Nanobody designs against a peptidase inhibitor family I36 protein

The target was the peptidase inhibitor family I36 protein from Nonomuraea glycinis.

Target sequence: MRVRRLMATLGSAAMVSAAVLAGASAASADAADLEACQAQKAVCFFANGVEGEPASYPGAPTTCTVLPFTVHTEFNFSTKAIQVYRTTDCTGHALTFPANDFHTFNGFDGRSFKAAS

Starting nanobody, numbered sequentially along the chain: QVQLVESGGGLVQAGGSLTLSCVASGRTSSIFTTGWFRQAPGKEREFVAAILSGYRVTNYADSVKGRFTISRDDAKNTVYLQMNSLKPEETAVYYCAATREVYSPAAPEDYDYWGQGTQVTVSS

Modelled complex:
């Protein structure tokens, strides 16, 4: 069972009821979350290390995609290279990660990304 | 503060199978990735396979996909490499290695700990 995501604080309407509990502890990503990323051939991002629930993108979108939080870890299980940007509009300097690459990139605040077409 | 010890190397005929083991000791809870590399005489060390601790997430070199399987037994702090359909060109010293952080599994310079290696010889 996953620790609840506090960042699901959430632009979404549906919350809430989860008002029940805030688990205070940070947790490593659930093995099921990373296994799902791999099974879906997704691009998955974490805010720090492999902590919390990832942002997951099956199909590795080739259009600029704004990340729901600032990311510092990528798992690219897709077949495409990806570019991660500090901006929210995929402009400026990018880090490029090939297919089947995993990296932590501390010091680079990822806020958008796209896959190569 | 992690020690890695490989075993299971030996002589095998082409088309045969072999299982390598990597036993970790010391501060094993700090390991993020365990990987296998190999080095043939006169060649650079080459990535074979990796498995992430606790996640059952694997990565394989293209040359071994479908023939090799990496797995782990957490209770024994042991990572296994099952090698099937072995080819003579896979003769090499096979090394177990581990990282403490998330890095590309294929980059040997990113691995913090290394075993001594075990010789695998595949005869024609």
């Amino acid at each position: 069972m996953r620790v609840r995501r506090l960042m699901a604080t959430l632009g979404s309407a549906a919350m809430v009821s989860a008002a029940v509990l805030a688990g205070a502890s940070a947790a490593s990503a659930d093995a099921a979350d990373l296994e799902a990323c791999q099974a879906q051939k997704a691009v998955c991002f974490f805010a720090n290390g492999v902590e919390g629930e990832p942002a997951s993108y099956p199909g590795a979108p080739t259009t600029c995609t704004v990340l729901p939080f600032t990311v510092h870890t990528e798992f690219n299980f897709s077949t495409k290279a990806i570019q991660v940007y500090r901006t929210t509009d995929c402009t400026g300097h990018a880090l490029t990660f090939p297919a089947n690459d995993f990296h932590t990139f501390n010091g680079f605040d990822g806020r958008s990304f796209k896959a190569a077409s | 503060q992690v020690q890695l010890v490989e075993s299971g190397g030996g002589l095998v005929q082409a088309g045969g199978s072999l299982t390598l083991s990597c036993v970790a000791s010391g501060r094993t809870s700090s390991i993020f990735t365990t990987g296998w590399f190999r080095q043939a005489p006169g060649k650079e060390r080459e990535f074979v396979a990796a498995i992430l601790s606790g996640y059952r997430v694997t990565n394989y070199a293209d040359s071994v996909k479908g023939r090799f399987t990496i797995s782990r037994d957490d209770a024994k702090n042991t990572v296994y490499l099952q090698m099937n359909s072995l080819k003579p060109e896979e003769t090499a010293v096979y090394y177990c290695a581990a990282t403490r952080e998330v890095y590309s599994p294929a980059a040997p310079e990113d691995y913090d700990y290394w075993g001594q290696g075990t010789q695998v010889t595949v005869s024609s």

All structures and binding outcomes on this page were computed by prediction rather than measured.

Design 1. With Arg56Leu in CDR2, the binder was predicted to bind about as tightly as the starting sequence. Neither version could be placed on the target with confidence, so there were no contacts to compare. The starting sequence remained the running best.

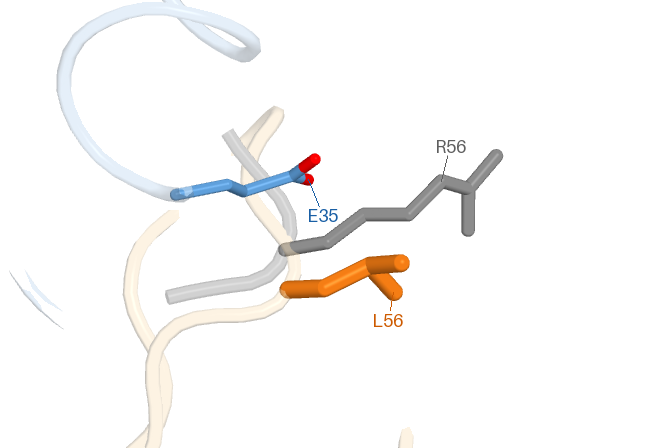
Arg56Leu near target Glu35, with the old side chain in gray, the new one in orange and target residues in blue. Only one of the repeated predictions is pictured each time, with dashes for its possible hydrogen bonds; only those that persist from model to model count as bonds in the text.

Design 2. For Tyr55Asp, also in CDR2, predicted binding was weaker than for the running best. An aromatic ring gave way to a small acidic side chain, but the binder's placement was uncertain both before and after, leaving the cause unknown. The change was dropped.

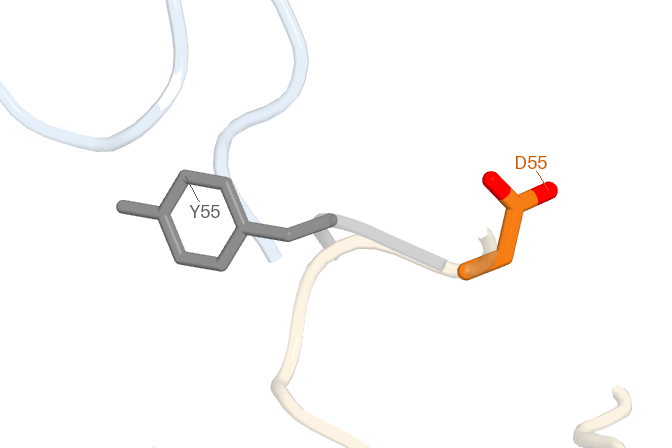
Tyr55Asp, with the old binder laid onto the new pose and no target residue close enough to draw.

Design 3. Tyr55Gly produced looser predicted binding than the running best. Removing the side chain still gave no reliable pose from which to read an explanation, and the tyrosine stayed.

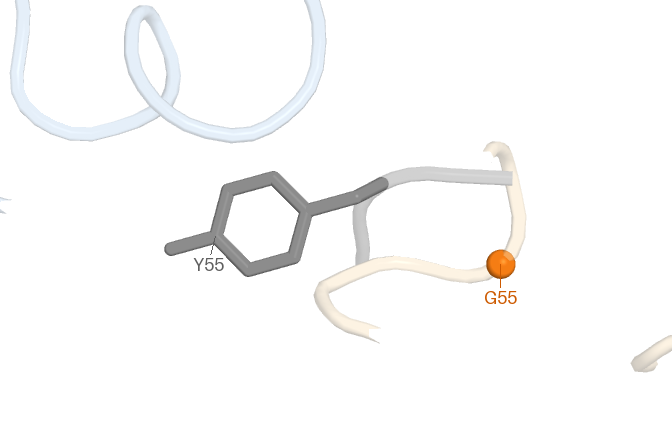
Tyr55Gly, with the old binder overlaid on the new pose and no target residue near enough to show.

Design 4. When it came to Asn59Met in CDR2, predicted binding got far better. The binder previously had no dependable pose, whereas Met59 now packed against target Asn100 and Phe102. A flexible, nonpolar side chain probably suited that aromatic ring better than a short polar amide, and may have helped settle the binder on this site. This became the running best.

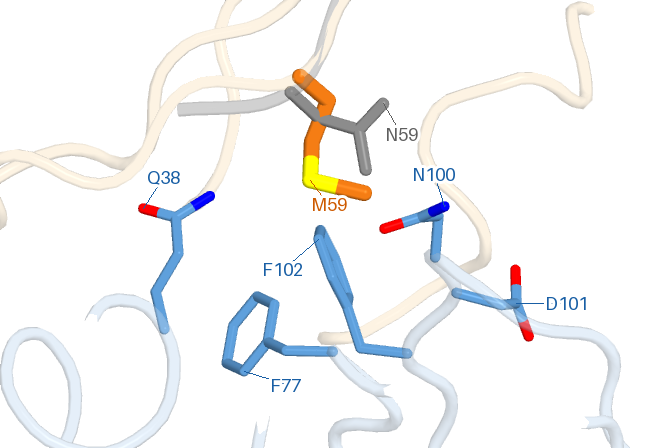
Asn59Met with target Gln38, Phe77, Asn100, Asp101 and Phe102.

Design 5. In summary, Tyr55Trp was a large predicted setback. Binder Tyr55 lay against target Ala31 and Leu34, both helical, and against loop residue Val50. Tryptophan touched the same residues, so the contacts did not explain the loss, although the larger ring may have fitted less comfortably. The change was discarded.

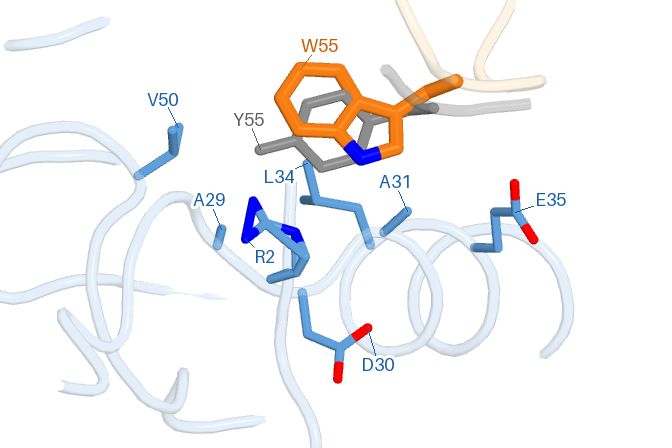
Tyr55Trp with nearby target residues, including Ala31, Leu34, Glu35 and Val50.

Design 6. With Val102Ile in CDR3, the binder was predicted to bind less tightly. Binder Val102 packed against target Phe75, Phe102, His103 and Thr104, and formed backbone hydrogen bonds with that threonine. Isoleucine kept the packing and also reached target Gly49 and Val50, while binder Ser104 gained packing on target Asp101. However, the hydrogen bonds to target Thr104 disappeared and binder Phe32 lost target Phe102, which may have outweighed the gains. Valine stayed in the running best.

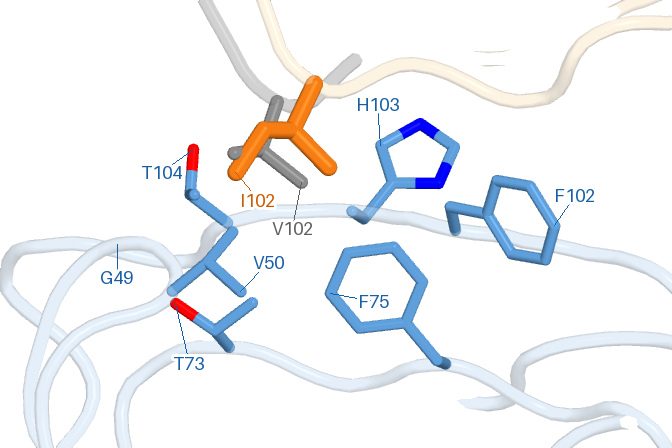
Val102Ile with target Gly49, Val50, Thr73, Phe75, Phe102, His103 and Thr104.

Design 7. The Arg56Asn variant bound less strongly than the running best in the prediction. Binder Arg56 met target Glu35 through packing, a backbone hydrogen bond and a salt bridge. Neutral asparagine kept the first two but could not form the salt bridge, and binder Val102 also stopped packing on target Thr104. Either loss may have contributed, and the change was not kept.

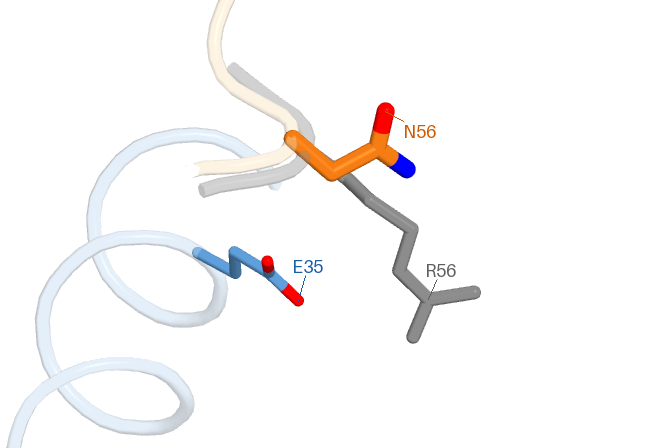
Arg56Asn beside target Glu35.

Design 8. Asp110Lys in CDR3 produced looser predicted binding. Neither side chain made lasting contact with the target, but binder Val102 again lost its packing on target Thr104. The charge reversal may have acted indirectly, through the shape of the loop. Aspartate was retained.

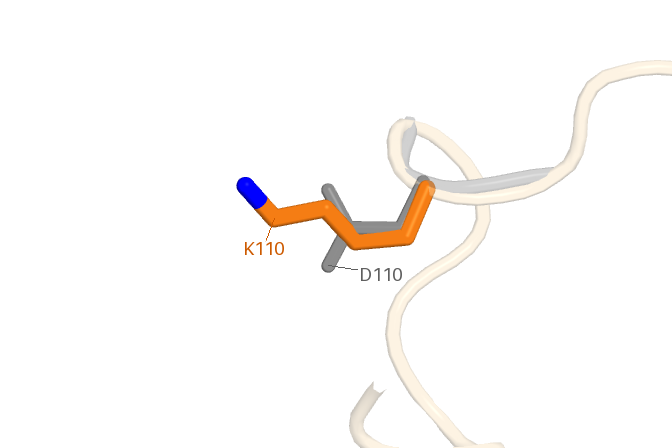
Asp110Lys, with the old binder laid onto the new pose and no target residue within drawing range.

Design 9. When it came to Thr58Met in CDR2, predicted binding got better. Both residues made a backbone hydrogen bond to target Gln38, and methionine added no new contact, so the contacts left the gain unexplained. The change was carried forward with Asn59Met as the new running best.

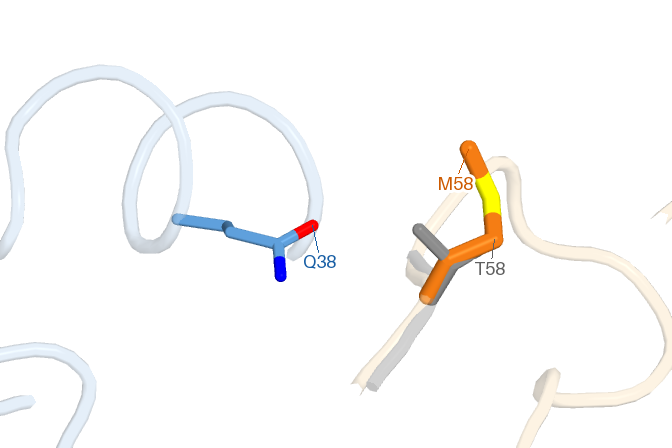
Thr58Met beside target Gln38.

Design 10. Arg56Asn, now combined with Met58, amounted to a large predicted setback. Arginine and asparagine both packed on target Glu35 and made a backbone hydrogen bond to it. Arginine showed no salt bridge in this background, so that bond alone could not account for its advantage, and the contacts offered no other reason. Arg56 stayed.

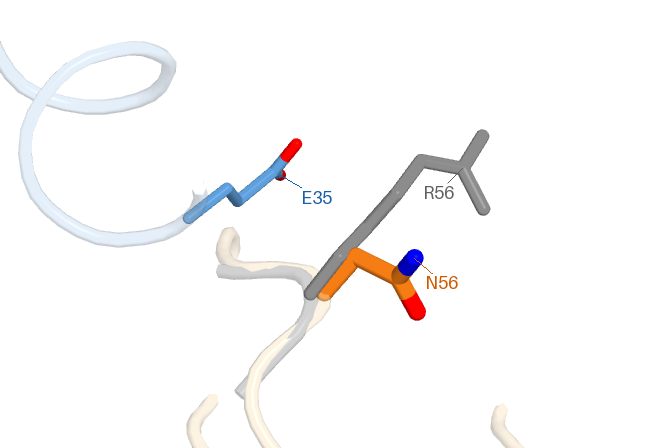
Arg56Asn and target Glu35, with the old binder overlaid on the new pose.

Design 11. With Thr33Phe in CDR1, the binder was predicted to bind far less tightly. Binder Thr33 only grazed target Phe102. The new ring packed against it, but the binder shifted, and its Phe32 and Leu52 both lost contact with that same residue. The added bulk seemed to disrupt more packing than it supplied, and the change was dropped.

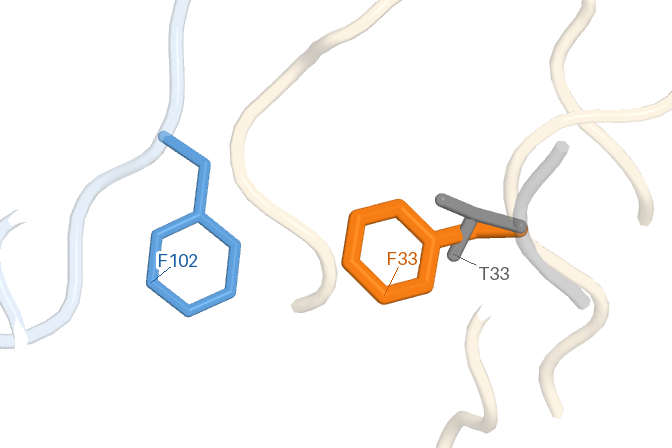
Thr33Phe beside target Phe102.

Design 12. The Ser104Gln variant, changed in CDR3, was predicted to bind far less strongly than the running best. Binder Ser104 hydrogen bonded to target Asp101 and paired backbone to backbone with target Phe102. With glutamine, the binder could no longer be placed reliably. A longer side chain perhaps could not be accommodated where the two backbones ran so close. Serine was kept.

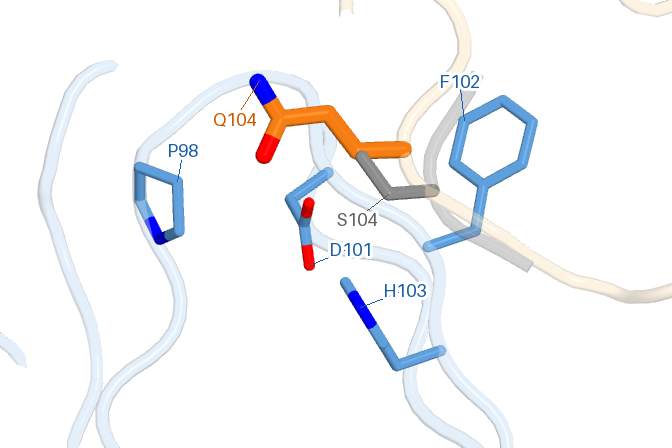
Ser104Gln with target Pro98, Asp101, Phe102 and His103.

Design 13. Tyr55Gly, made this time in the binder carrying Met58 and Met59, produced far looser predicted binding. The tyrosine had rested on target Ala31 and Leu34, while glycine held no stable contact. Binder Arg56 also lost its backbone hydrogen bond to target Glu35, binder Val57 its packing on Glu35, and binder Met59 its packing on target Phe77. The tyrosine therefore seemed to seat much of CDR2, in a way that even tryptophan had not improved on. It was retained.

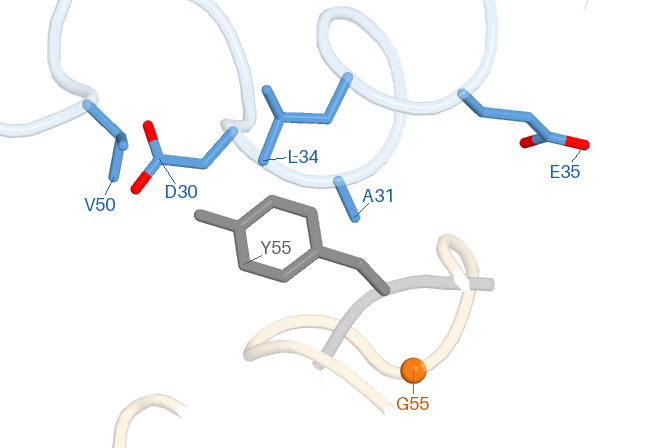
Tyr55Gly with target Asp30, Ala31, Leu34, Glu35 and Val50.

Design 14. When it came to Tyr103Arg in CDR3, predicted binding got worse. Binder Tyr103 packed against target His103, whereas arginine lost that contact and merely brushed target Phe102. A flat ring was probably a better partner for the histidine than a flexible, charged chain. The running best was unchanged.

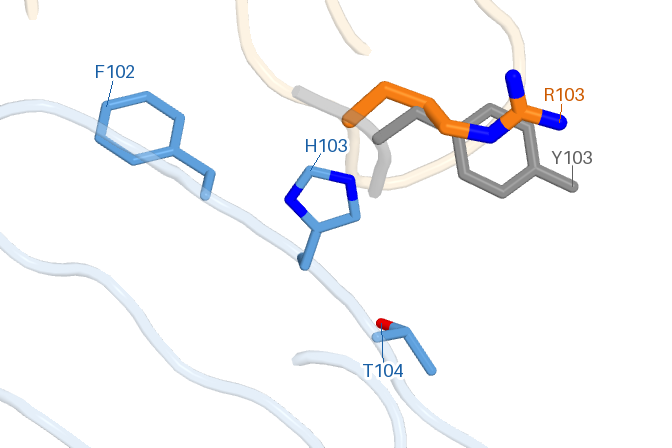
Tyr103Arg with target Phe102, His103 and Thr104.

Design 15. Val102Ile, now combined with Met58, amounted to a predicted improvement. Isoleucine kept valine's packing on target Phe75, Phe102, His103 and Thr104 and extended it to Gly49. Unlike in design 6, it preserved the backbone pairing with target Thr104, adding a further backbone hydrogen bond there, and binder Phe32 lost nothing. The extra carbon seemed to help only when those interactions survived. The two backgrounds differed only by Thr58Met, though how that mattered was unclear. This became the running best.

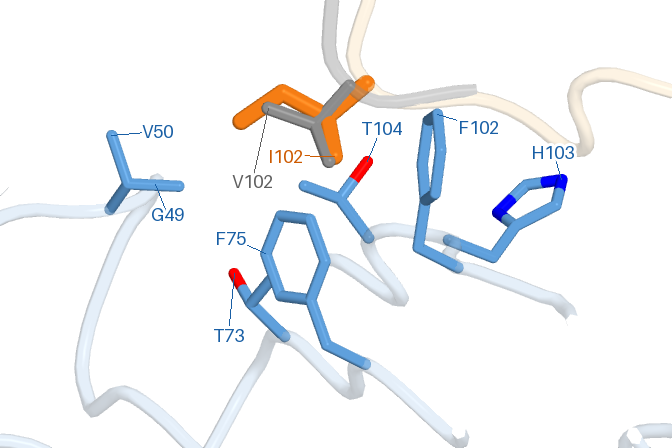
Val102Ile in the Met58 background, with target residues including Gly49, Phe75, Phe102, His103 and Thr104.

Design 16. With Thr33Leu, the binder was predicted to bind far less tightly. Threonine's faint contact with target Phe102 vanished, and binder Phe32 came away from target Val50 and Phe102. As with phenylalanine, a larger side chain at position 33 apparently disturbed its aromatic neighbor. The change was discarded.

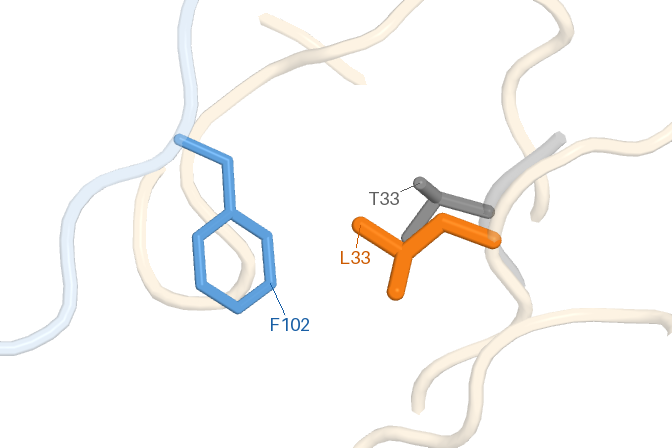
Thr33Leu near target Phe102.

The best design overall was design 15, which carried Thr58Met, Asn59Met and Val102Ile. It had a confidently modelled interface and far better predicted binding than the starting nanobody.

Final sequence: QVQLVESGGGLVQAGGSLTLSCVASGRTSSIFTTGWFRQAPGKEREFVAAILSGYRVMMYADSVKGRFTISRDDAKNTVYLQMNSLKPEETAVYYCAATREIYSPAAPEDYDYWGQGTQVTVSS

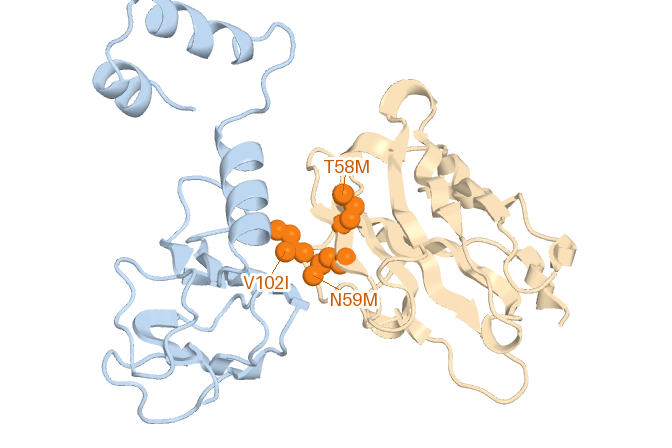
The final complex, with the target in pale blue, the binder in pale orange and side chains that differ from the start as orange spheres.

The predictions favored a binder that surrounded target Phe102 with nonpolar side chains, supplied by binder Phe32, Leu52, Met59, Ile102 and Pro105. Methionine at binder position 59, which also reached target Phe77 and Asn100, brought the largest step. Along the target strand from Asp101 to Thr104, they favored close backbone pairing by CDR3, with a branched nonpolar residue at binder position 102, an aromatic ring at 103 and a small serine at 104. Isoleucine was preferred to valine only in the Met58 background, where that pairing held.

On the target's helical surface, the predictions favored binder Tyr55 against Ala31 and Leu34, Arg56 against Glu35, Val57 against Leu34 and Glu35, and Met58 with its backbone bonded to Gln38. They disfavored bulky residues at binder position 33, glutamine at 104, arginine at 103, asparagine at 56, lysine at 110 and every replacement tried for Tyr55. Added contacts were generally not favored when they came at the cost of existing packing on target Phe102 or backbone hydrogen bonds to the target strand.